# Nanobody design against a CHRD domain-containing protein

The target was a CHRD domain-containing protein from an Alphaproteobacteria bacterium.

Target sequence: MRQTALALGILACGLASGCMPMQMGSVNLGGTLNGASEVPPTRSVGTGSASAVLTSQIRTLTYTVQYSGLTGPATAAHFHCPADPGANAGVAVPINGNLASPIQGSATLGDSQIQDFLNNKCYVNIHTQAYPGGEIRGQMMRMQ

Starting nanobody, numbered sequentially along the chain: EVQLVESGGGLVQAGGSLRLSCVASGIDISNDELAWYRQPPGNERDWVATINGGDTRYADSVKGRFTVSRDNAKNTLYLQMNSLEPEDTATYYCWDYDSEIWGQGTLVTVSS

Predicted starting complex, target first:
């Protein structure tokens, strides 16, 4: 039998409260939302920022979207996949609940959605009455 | 061919009720986020209501009077309109956020 005594040396995390295991499936994503990024582009002066944590082990996306300067109240918000900047995709992850800034929520993802997020193929957008197809948009990019 | 077709519009007296339907063909809308919009005569299109699964949102002007719902087995979106007012007079459109398709519209006229 091989002893992995050096694997027990990882117990160098001997501080009872300070030891946090690395989560292998956790990825940070971010994006900047503006009208120029919509397809077709909008003349909106609205802006936003999005951040998300993808935890693949539990298939969970946790997100925050902040925005200001929209032409009116948000009527819908979504993550769309798969698309590069300049292309459109269908709704992959709807954003439910309160759409007032900041938008906060989580979603459980399927395998293809996880891969799309990991490959930077997802964007988030915010719809308004004036822009039913979307007012501001940002690509969700892995942060590294 | 992909289509959204609204029906159920007509002339109704103030205080009355109508139920609009939007039937999809050529696409399955059962997992889509869907909305109702309306266009009053001579005005721009206004958002009315949105449905996604069990989550619904309404414009302030229709809250408490209108109810959006869906029947996935019939591939159909509904709008129940109660306590209608003359200001509700408009052509009503369904909108699919996923496919970005509009219906053809159905006219609702509310007389005083």
């Amino acid at each position: 039998m091989r002893q992995t005594a050096l694997a027990l040396g990882i117990l160098a995390c001997g501080l009872a409260s300070g030891c946090m295991p690395m989560q292998m499936g956790s990825v940070n994503l971010g994006g900047t939302l503006n009208g120029a990024s919509e397809v077709p582009p909008t003349r909106s002066v609205g802006t936003g920022s999005a951040s998300a944590v993808l935890t693949s082990q539990i298939r969970t996306l946790t997100y925050t979207v902040q925005y200001s300067g929209l032409t009116g109240p948000a009527t819908a918000a979504h993550f769309h996949c798969p698309a590069d900047p300049g292309a459109n995709a269908g709704v992959a992850v709807p954003i439910n609940g309160n759409l007032a800034s900041p938008i906060q929520g989580s979603a459980t993802l399927g395998d293809s959605q996880i891969q799309d997020f990991l490959n930077n193929k997802c964007y988030v957008n915010i719809h308004t009455q004036a822009y039913p197809g979307g007012e501001i948009r940002g690509q969700m990019m892995r942060m590294q | 061919e992909v289509q959204l077709v609204e029906s159920g519009g007509g002339l109704v007296q103030a205080g009355g009720s109508l139920r609009l339907s939007c039937v999809a063909s050529g696409i399955d809308i059962s997992n889509d986020e869907l909305a109702w919009y309306r266009q009053p005569p001579g005005n721009e299109r206004d958002w009315v209501a949105t449905i996604n699964g069990g989550d619904t949102r309404y414009a302030d002007s229709v809250k408490g009077r209108f109810t959006v719902s869906r029947d996935n087995a019939k591939n159909t979106l509904y709008l129940q309109m109660n306590s209608l007012e003359p200001e509700d007079t408009a052509t009503y459109y369904c909108w699919d956020y996923d496919s970005e398709i509009w219906g053809q519209g159905t006219l609702v006229t509310v007389s005083s």

Every structure and outcome described here was computed, and none rests on a binding measurement.

## CDR2 and CDR3 contacts

The first candidate, Arg57Ala, was predicted to bind more weakly than the starting design, which served as the initial reference. In the binder's CDR2, Arg57 had hydrogen-bonded to the backbone of target Thr75 and rested against target Leu99. Alanine has neither the reach nor the polar tip for this, which probably mattered, although the candidate could not be placed reliably on the target.

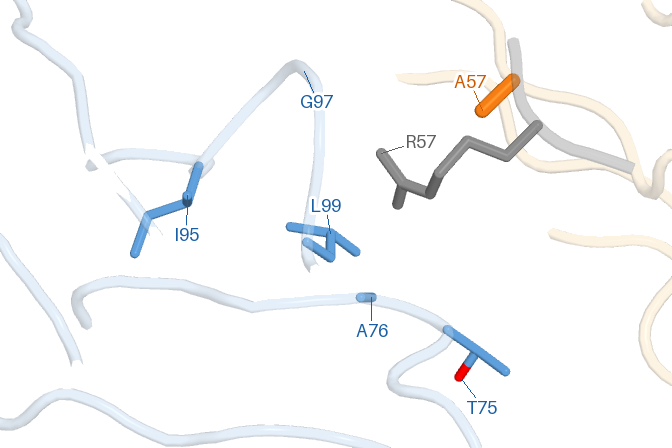
Arg57Ala near target Thr75, Ile95, Gly97 and Leu99, with the old side chain in gray, the new one in orange and target residues in blue. The close-ups each come from a single predicted structure, whose polar contacts are dashed; the text follows the consensus of the predictions, so the two can differ.

With Asp55Tyr + Glu100Asp, the modelled interaction got much weaker. Binder Asp55, in CDR2, had lain against target Asn96 and hydrogen-bonded to the Gly97 backbone, while Glu100 in CDR3 only grazed target Asn88 and Gly133. One swap added a bulky ring and the other shortened an acidic side chain. The resulting binding geometry was uncertain, and neither swap could be blamed individually.

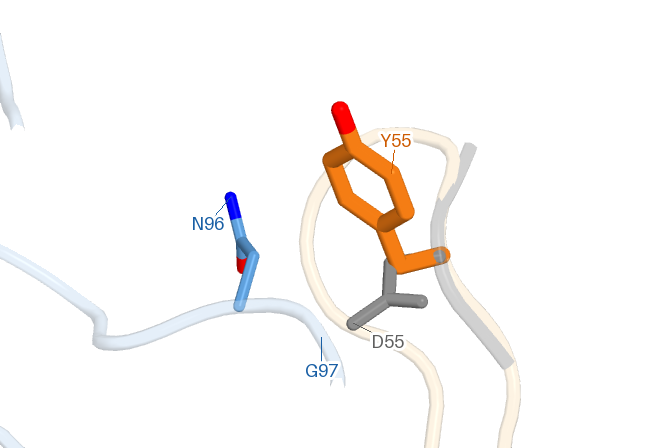
Asp55Tyr beside target Asn96 and Gly97, with the candidate laid onto the earlier design's pose.

Gly54Ser + Asp98Ser was predicted to strengthen binding, and the pair became part of the reference. Position 54 in CDR2 made no lasting contact with either residue. In CDR3, Asp98 had sat against target Val91, whereas serine just brushed Gly90 and Val91. Removing a charge from beside a hydrophobic side chain may have helped, but the swaps were not tested separately.

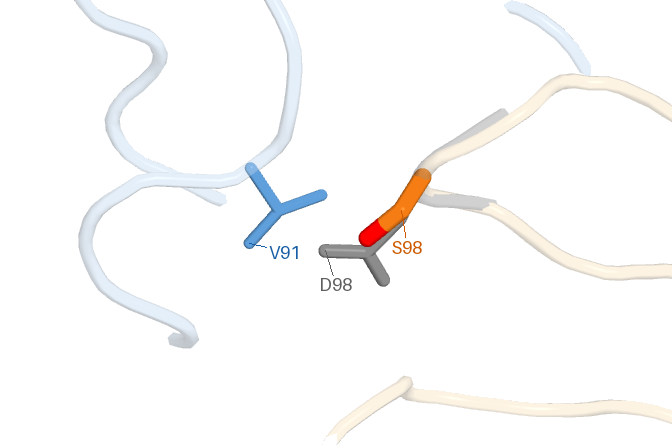
Asp98Ser beside target Val91.

Asn52Ser was predicted to bind much more tightly and was carried forward. Binder Asn52, in CDR2, had touched target Pro94 and hydrogen-bonded to Asn96. Serine kept the hydrogen bond and gave up the proline contact. Since this was the only swap, a plausible reading is that a compact hydroxyl supplied the useful polar interaction with less crowding than the amide.

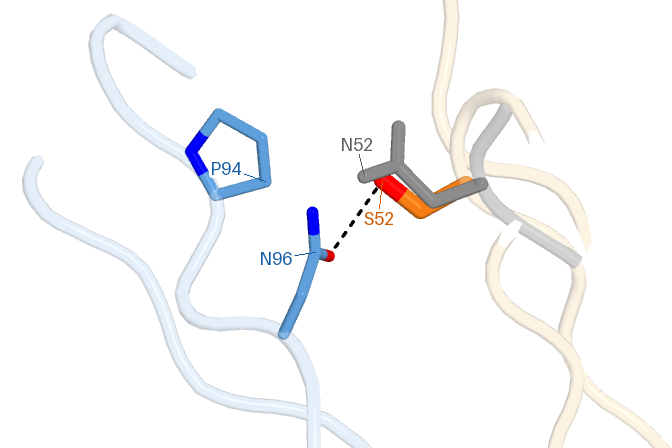
Asn52Ser near target Pro94 and Asn96.

## The histidine patch and its surroundings

For Glu33Leu + Tyr97Leu, the prediction was far weaker binding. Glu33 in CDR1 had contacted and hydrogen-bonded to target His78, and Tyr97 in CDR3 had nestled against target Ala76, His78 and His127. Leucine offers neither a hydrogen-bonding group nor a flat aromatic face, both natural partners for histidine. That chemistry could explain the loss, but no dependable pose emerged and the two effects were not separated.

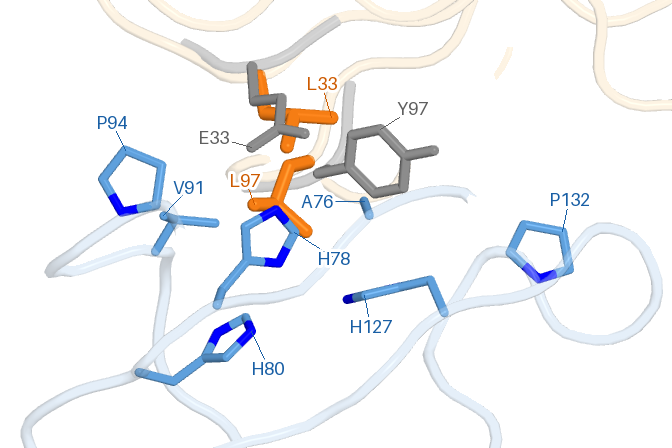
Tyr97Leu and Glu33Leu near target Ala76, His78, Pro94 and His127, with the candidate laid onto the earlier design's pose.

Arg57Tyr greatly weakened the modelled interaction and left the binder's placement in doubt. Tyrosine could in principle cover target Leu99, but its rigid ring and single hydroxyl are poor substitutes for a flexible, positively charged donor reaching the Thr75 backbone. Together with the alanine result, this suggested that the position needed arginine's chemistry as well as its size.

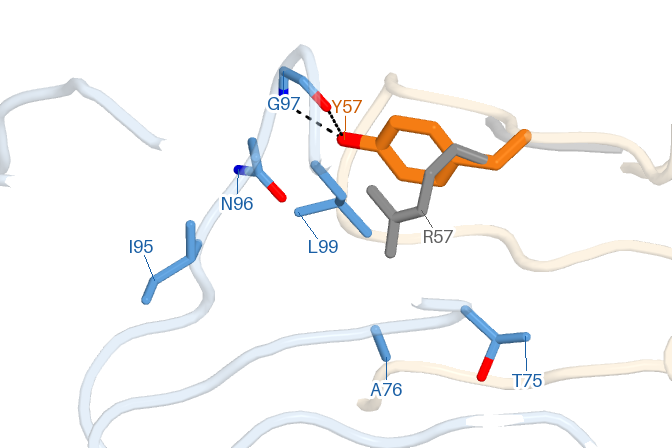
Arg57Tyr near target Thr75, Ile95, Gly97 and Leu99.

Glu100Trp was also predicted to bind far more weakly. Binder Glu100 had made only glancing contact with target Asn88 and Gly133, so the lost contacts hardly explained so large an effect. The indole may have been too bulky for this edge of the site, or the acidic group may have mattered indirectly. With no trustworthy model of the complex, both ideas remained conjecture.

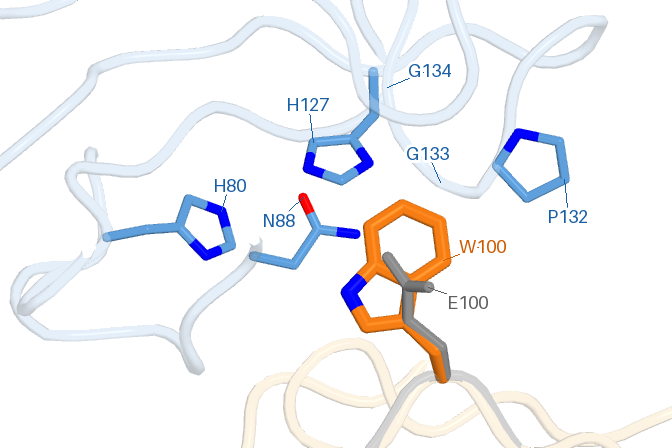
Glu100Trp near target Asn88, His127, Pro132 and Gly133, with the candidate laid onto the earlier design's pose.

The candidate carrying Tyr97Gly + Glu100His showed a much weaker modelled interaction, again without a settled pose. Glycine removed the ring that had covered target Ala76, His78 and His127, and probably made CDR3 more flexible. Histidine replaced the acid near target Asn88 and Gly133. Either could have been responsible, particularly as the earlier swaps at position 100 had also appeared in poorly performing candidates.

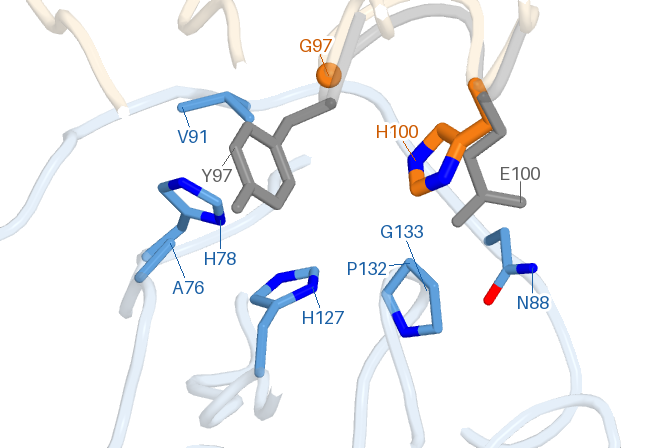
Tyr97Gly and Glu100His near target Ala76, His78, Asn88, His127 and Gly133, with the candidate laid onto the earlier design's pose.

## CDR1 and the target loop around Asn96

Asp28Thr was predicted to tighten binding and joined the reference. Neither residue at this CDR1 position touched the target consistently. Elsewhere, binder Arg57 gained a hydrogen bond to the backbone of target Ile95. A change in loop shape or overall charge may have been involved, but the local contacts did not explain the gain.

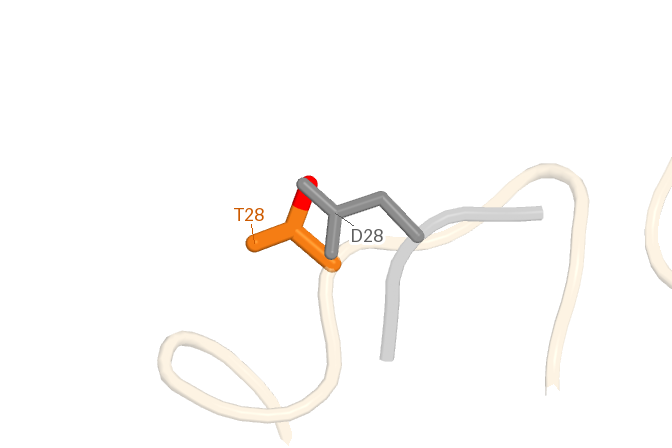
Asp28Thr, with no target residue close enough to be drawn.

Under Asp55Leu + Arg57Ile, the modelled interaction became far weaker. In the reference, Arg57 hydrogen-bonded to the backbones of target Thr75, Ile95 and Gly97 and lay against Leu99, while Asp55 met Asn96 and bonded to the Gly97 backbone. The new hydrocarbon side chains could form no such bonds, and the pose was unresolved. Losing arginine was a likely contributor given the earlier single swaps, so little could be concluded about Leu55.

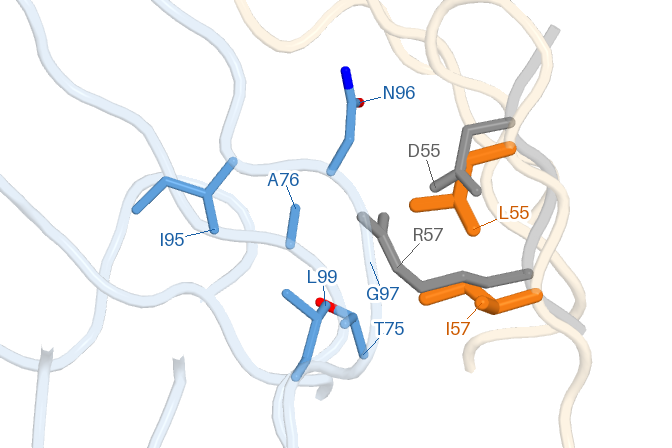
Arg57Ile and Asp55Leu near target Thr75, Ile95, Asn96, Gly97 and Leu99.

Thr50Ser + Asp55Tyr was predicted to bind more tightly, making this candidate the new reference. Binder Thr50 had hydrogen-bonded to the backbone of target Thr75, a residue that Ser50 only skimmed, and Arg57 lost its bond to that backbone too. Tyr55 kept the Asn96 contact and the Gly97 backbone bond, and also lay against Gly97. Broader coverage of this loop may have helped, though neither swap was isolated. Tyr55 had previously fared badly alongside Glu100Asp, so that loss probably reflected its partner swap or the earlier background.

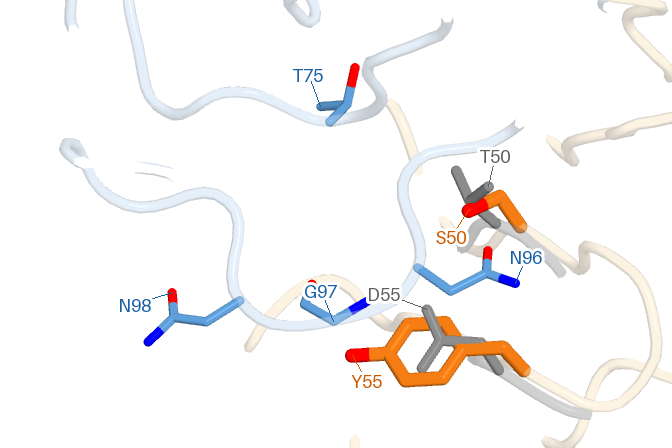
Asp55Tyr and Thr50Ser near target Thr75, Asn96, Gly97 and Asn98.

Tyr55Met left predicted binding about the same, and the reference kept tyrosine. Methionine stayed against target Asn96 but lost both the Gly97 contact and the backbone hydrogen bond. Those interactions therefore seemed dispensable, which argued against crediting the previous gain to the aromatic ring alone.

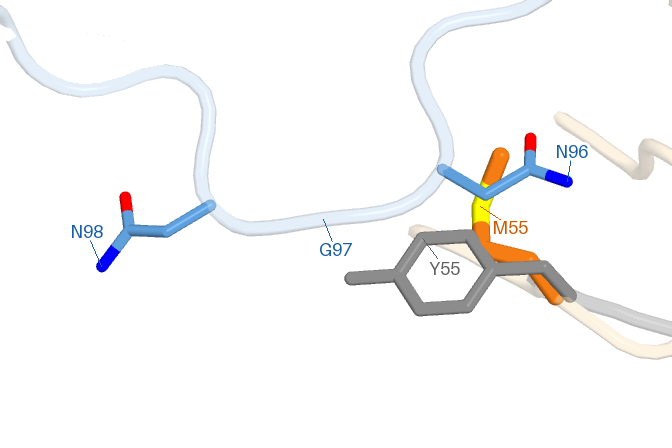
Tyr55Met beside target Asn96, Gly97 and Asn98.

Tyr55Thr likewise made little difference to the modelled interaction and was not adopted. The smaller threonine touched target Asn96 and hydrogen-bonded to its backbone instead of that of Gly97. With aromatic, flexible and small polar side chains performing similarly, position 55 appeared tolerant, and contact with Asn96 was the shared feature.

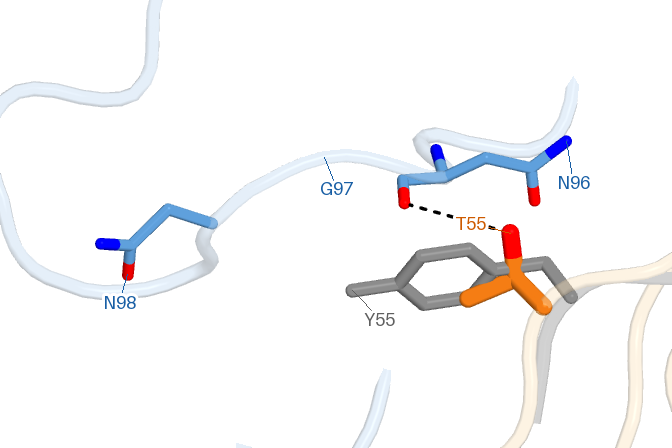
Tyr55Thr beside target Asn96, Gly97 and Asn98.

## The surface around Val91 and His78

Predicted binding was essentially unchanged by Asp32Glu, so the reference stood. Asp32 in CDR1 had only a marginal contact with target Val91, and the longer glutamate had no persistent contact at all. A swap that conserved charge at the fringe of the interface apparently had little to disturb.

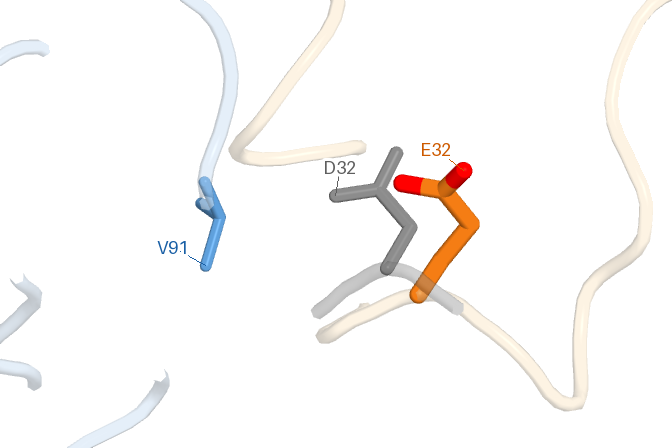
Asp32Glu near target Val91.

Glu33Val was predicted to weaken binding sharply. The hydrogen bond from binder Glu33 to target His78 disappeared, valine settled against target Pro94, and the binder shifted its pose. This single swap suggested that the glutamate helped fix the binder's orientation and that a new hydrophobic contact could not compensate. It also fitted the earlier loss in the candidate containing Leu33.

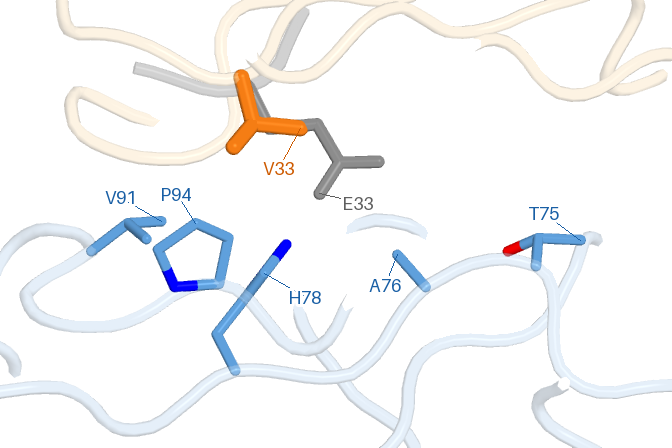
Glu33Val near target His78, Val91 and Pro94.

With Tyr55Asp + Ser98Asn, the binder was predicted to bind much more weakly. Asp55 retained the target Asn96 contact and the Gly97 backbone bond but no longer lay against Gly97. In this reference, Ser98 sat against target Gly90 and hydrogen-bonded to the Val91 backbone, whereas asparagine lost both interactions and simply rested on Val91. The amide may have fitted poorly where a small hydroxyl had served, but the return of a negative charge at position 55 could also have contributed.

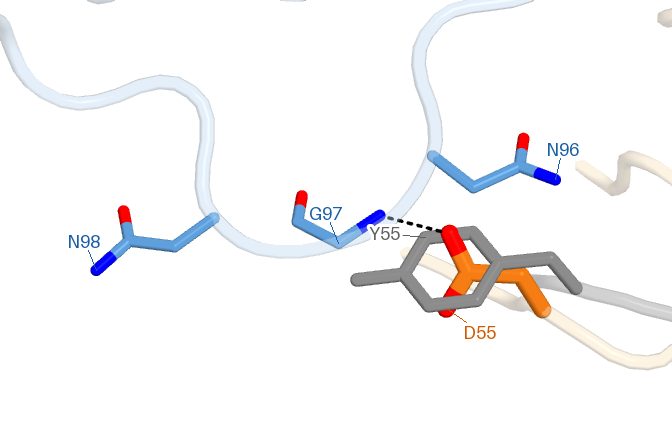
Tyr55Asp beside target Asn96, Gly97 and Asn98.

## The interface as a whole

The best design was the reference established by Thr50Ser + Asp55Tyr. Relative to the start it carried Asp28Thr + Thr50Ser + Asn52Ser + Gly54Ser + Asp55Tyr + Asp98Ser. It was predicted to bind much more tightly, and its interface was modelled with confidence.

Final sequence: EVQLVESGGGLVQAGGSLRLSCVASGITISNDELAWYRQPPGNERDWVASISGSYTRYADSVKGRFTVSRDNAKNTLYLQMNSLEPEDTATYYCWDYSSEIWGQGTLVTVSS

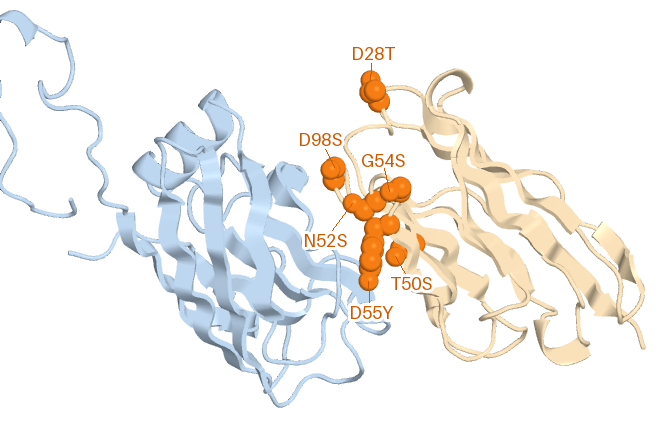
The whole final complex, with the target in pale blue, the binder in pale orange and the side chains that differ from the start as orange spheres.

At the target's histidine patch, the predictions favored binder Glu33 as a hydrogen-bond partner for His78. They were also consistent with keeping the Tyr97 ring against Ala76, His78 and His127, although that residue was only changed in pairs. Along the target loop from Ile95 to Leu99, they favored a small hydroxyl at binder position 52 for Asn96, and arginine at 57 to bond to the backbone and cover Leu99. Position 55 accepted tyrosine, methionine or threonine. Serine was the preferred choice at 98, beside target Gly90 and Val91, though again only on evidence from paired swaps.

The remaining contacts came from binder residues that were never varied. Framework Asp46 and Trp47 engaged target Gln129, with Trp47 also against Thr75, while Tyr37, Trp102 and the CDR3 residue Trp95 gathered around target Pro132.

The predictions argued against hydrophobic replacements for Glu33, against giving up Arg57, and against restoring the larger asparagine at 52. They also favored leaving Glu100 alone: despite its slight contacts, every candidate that changed it was predicted to bind far more weakly.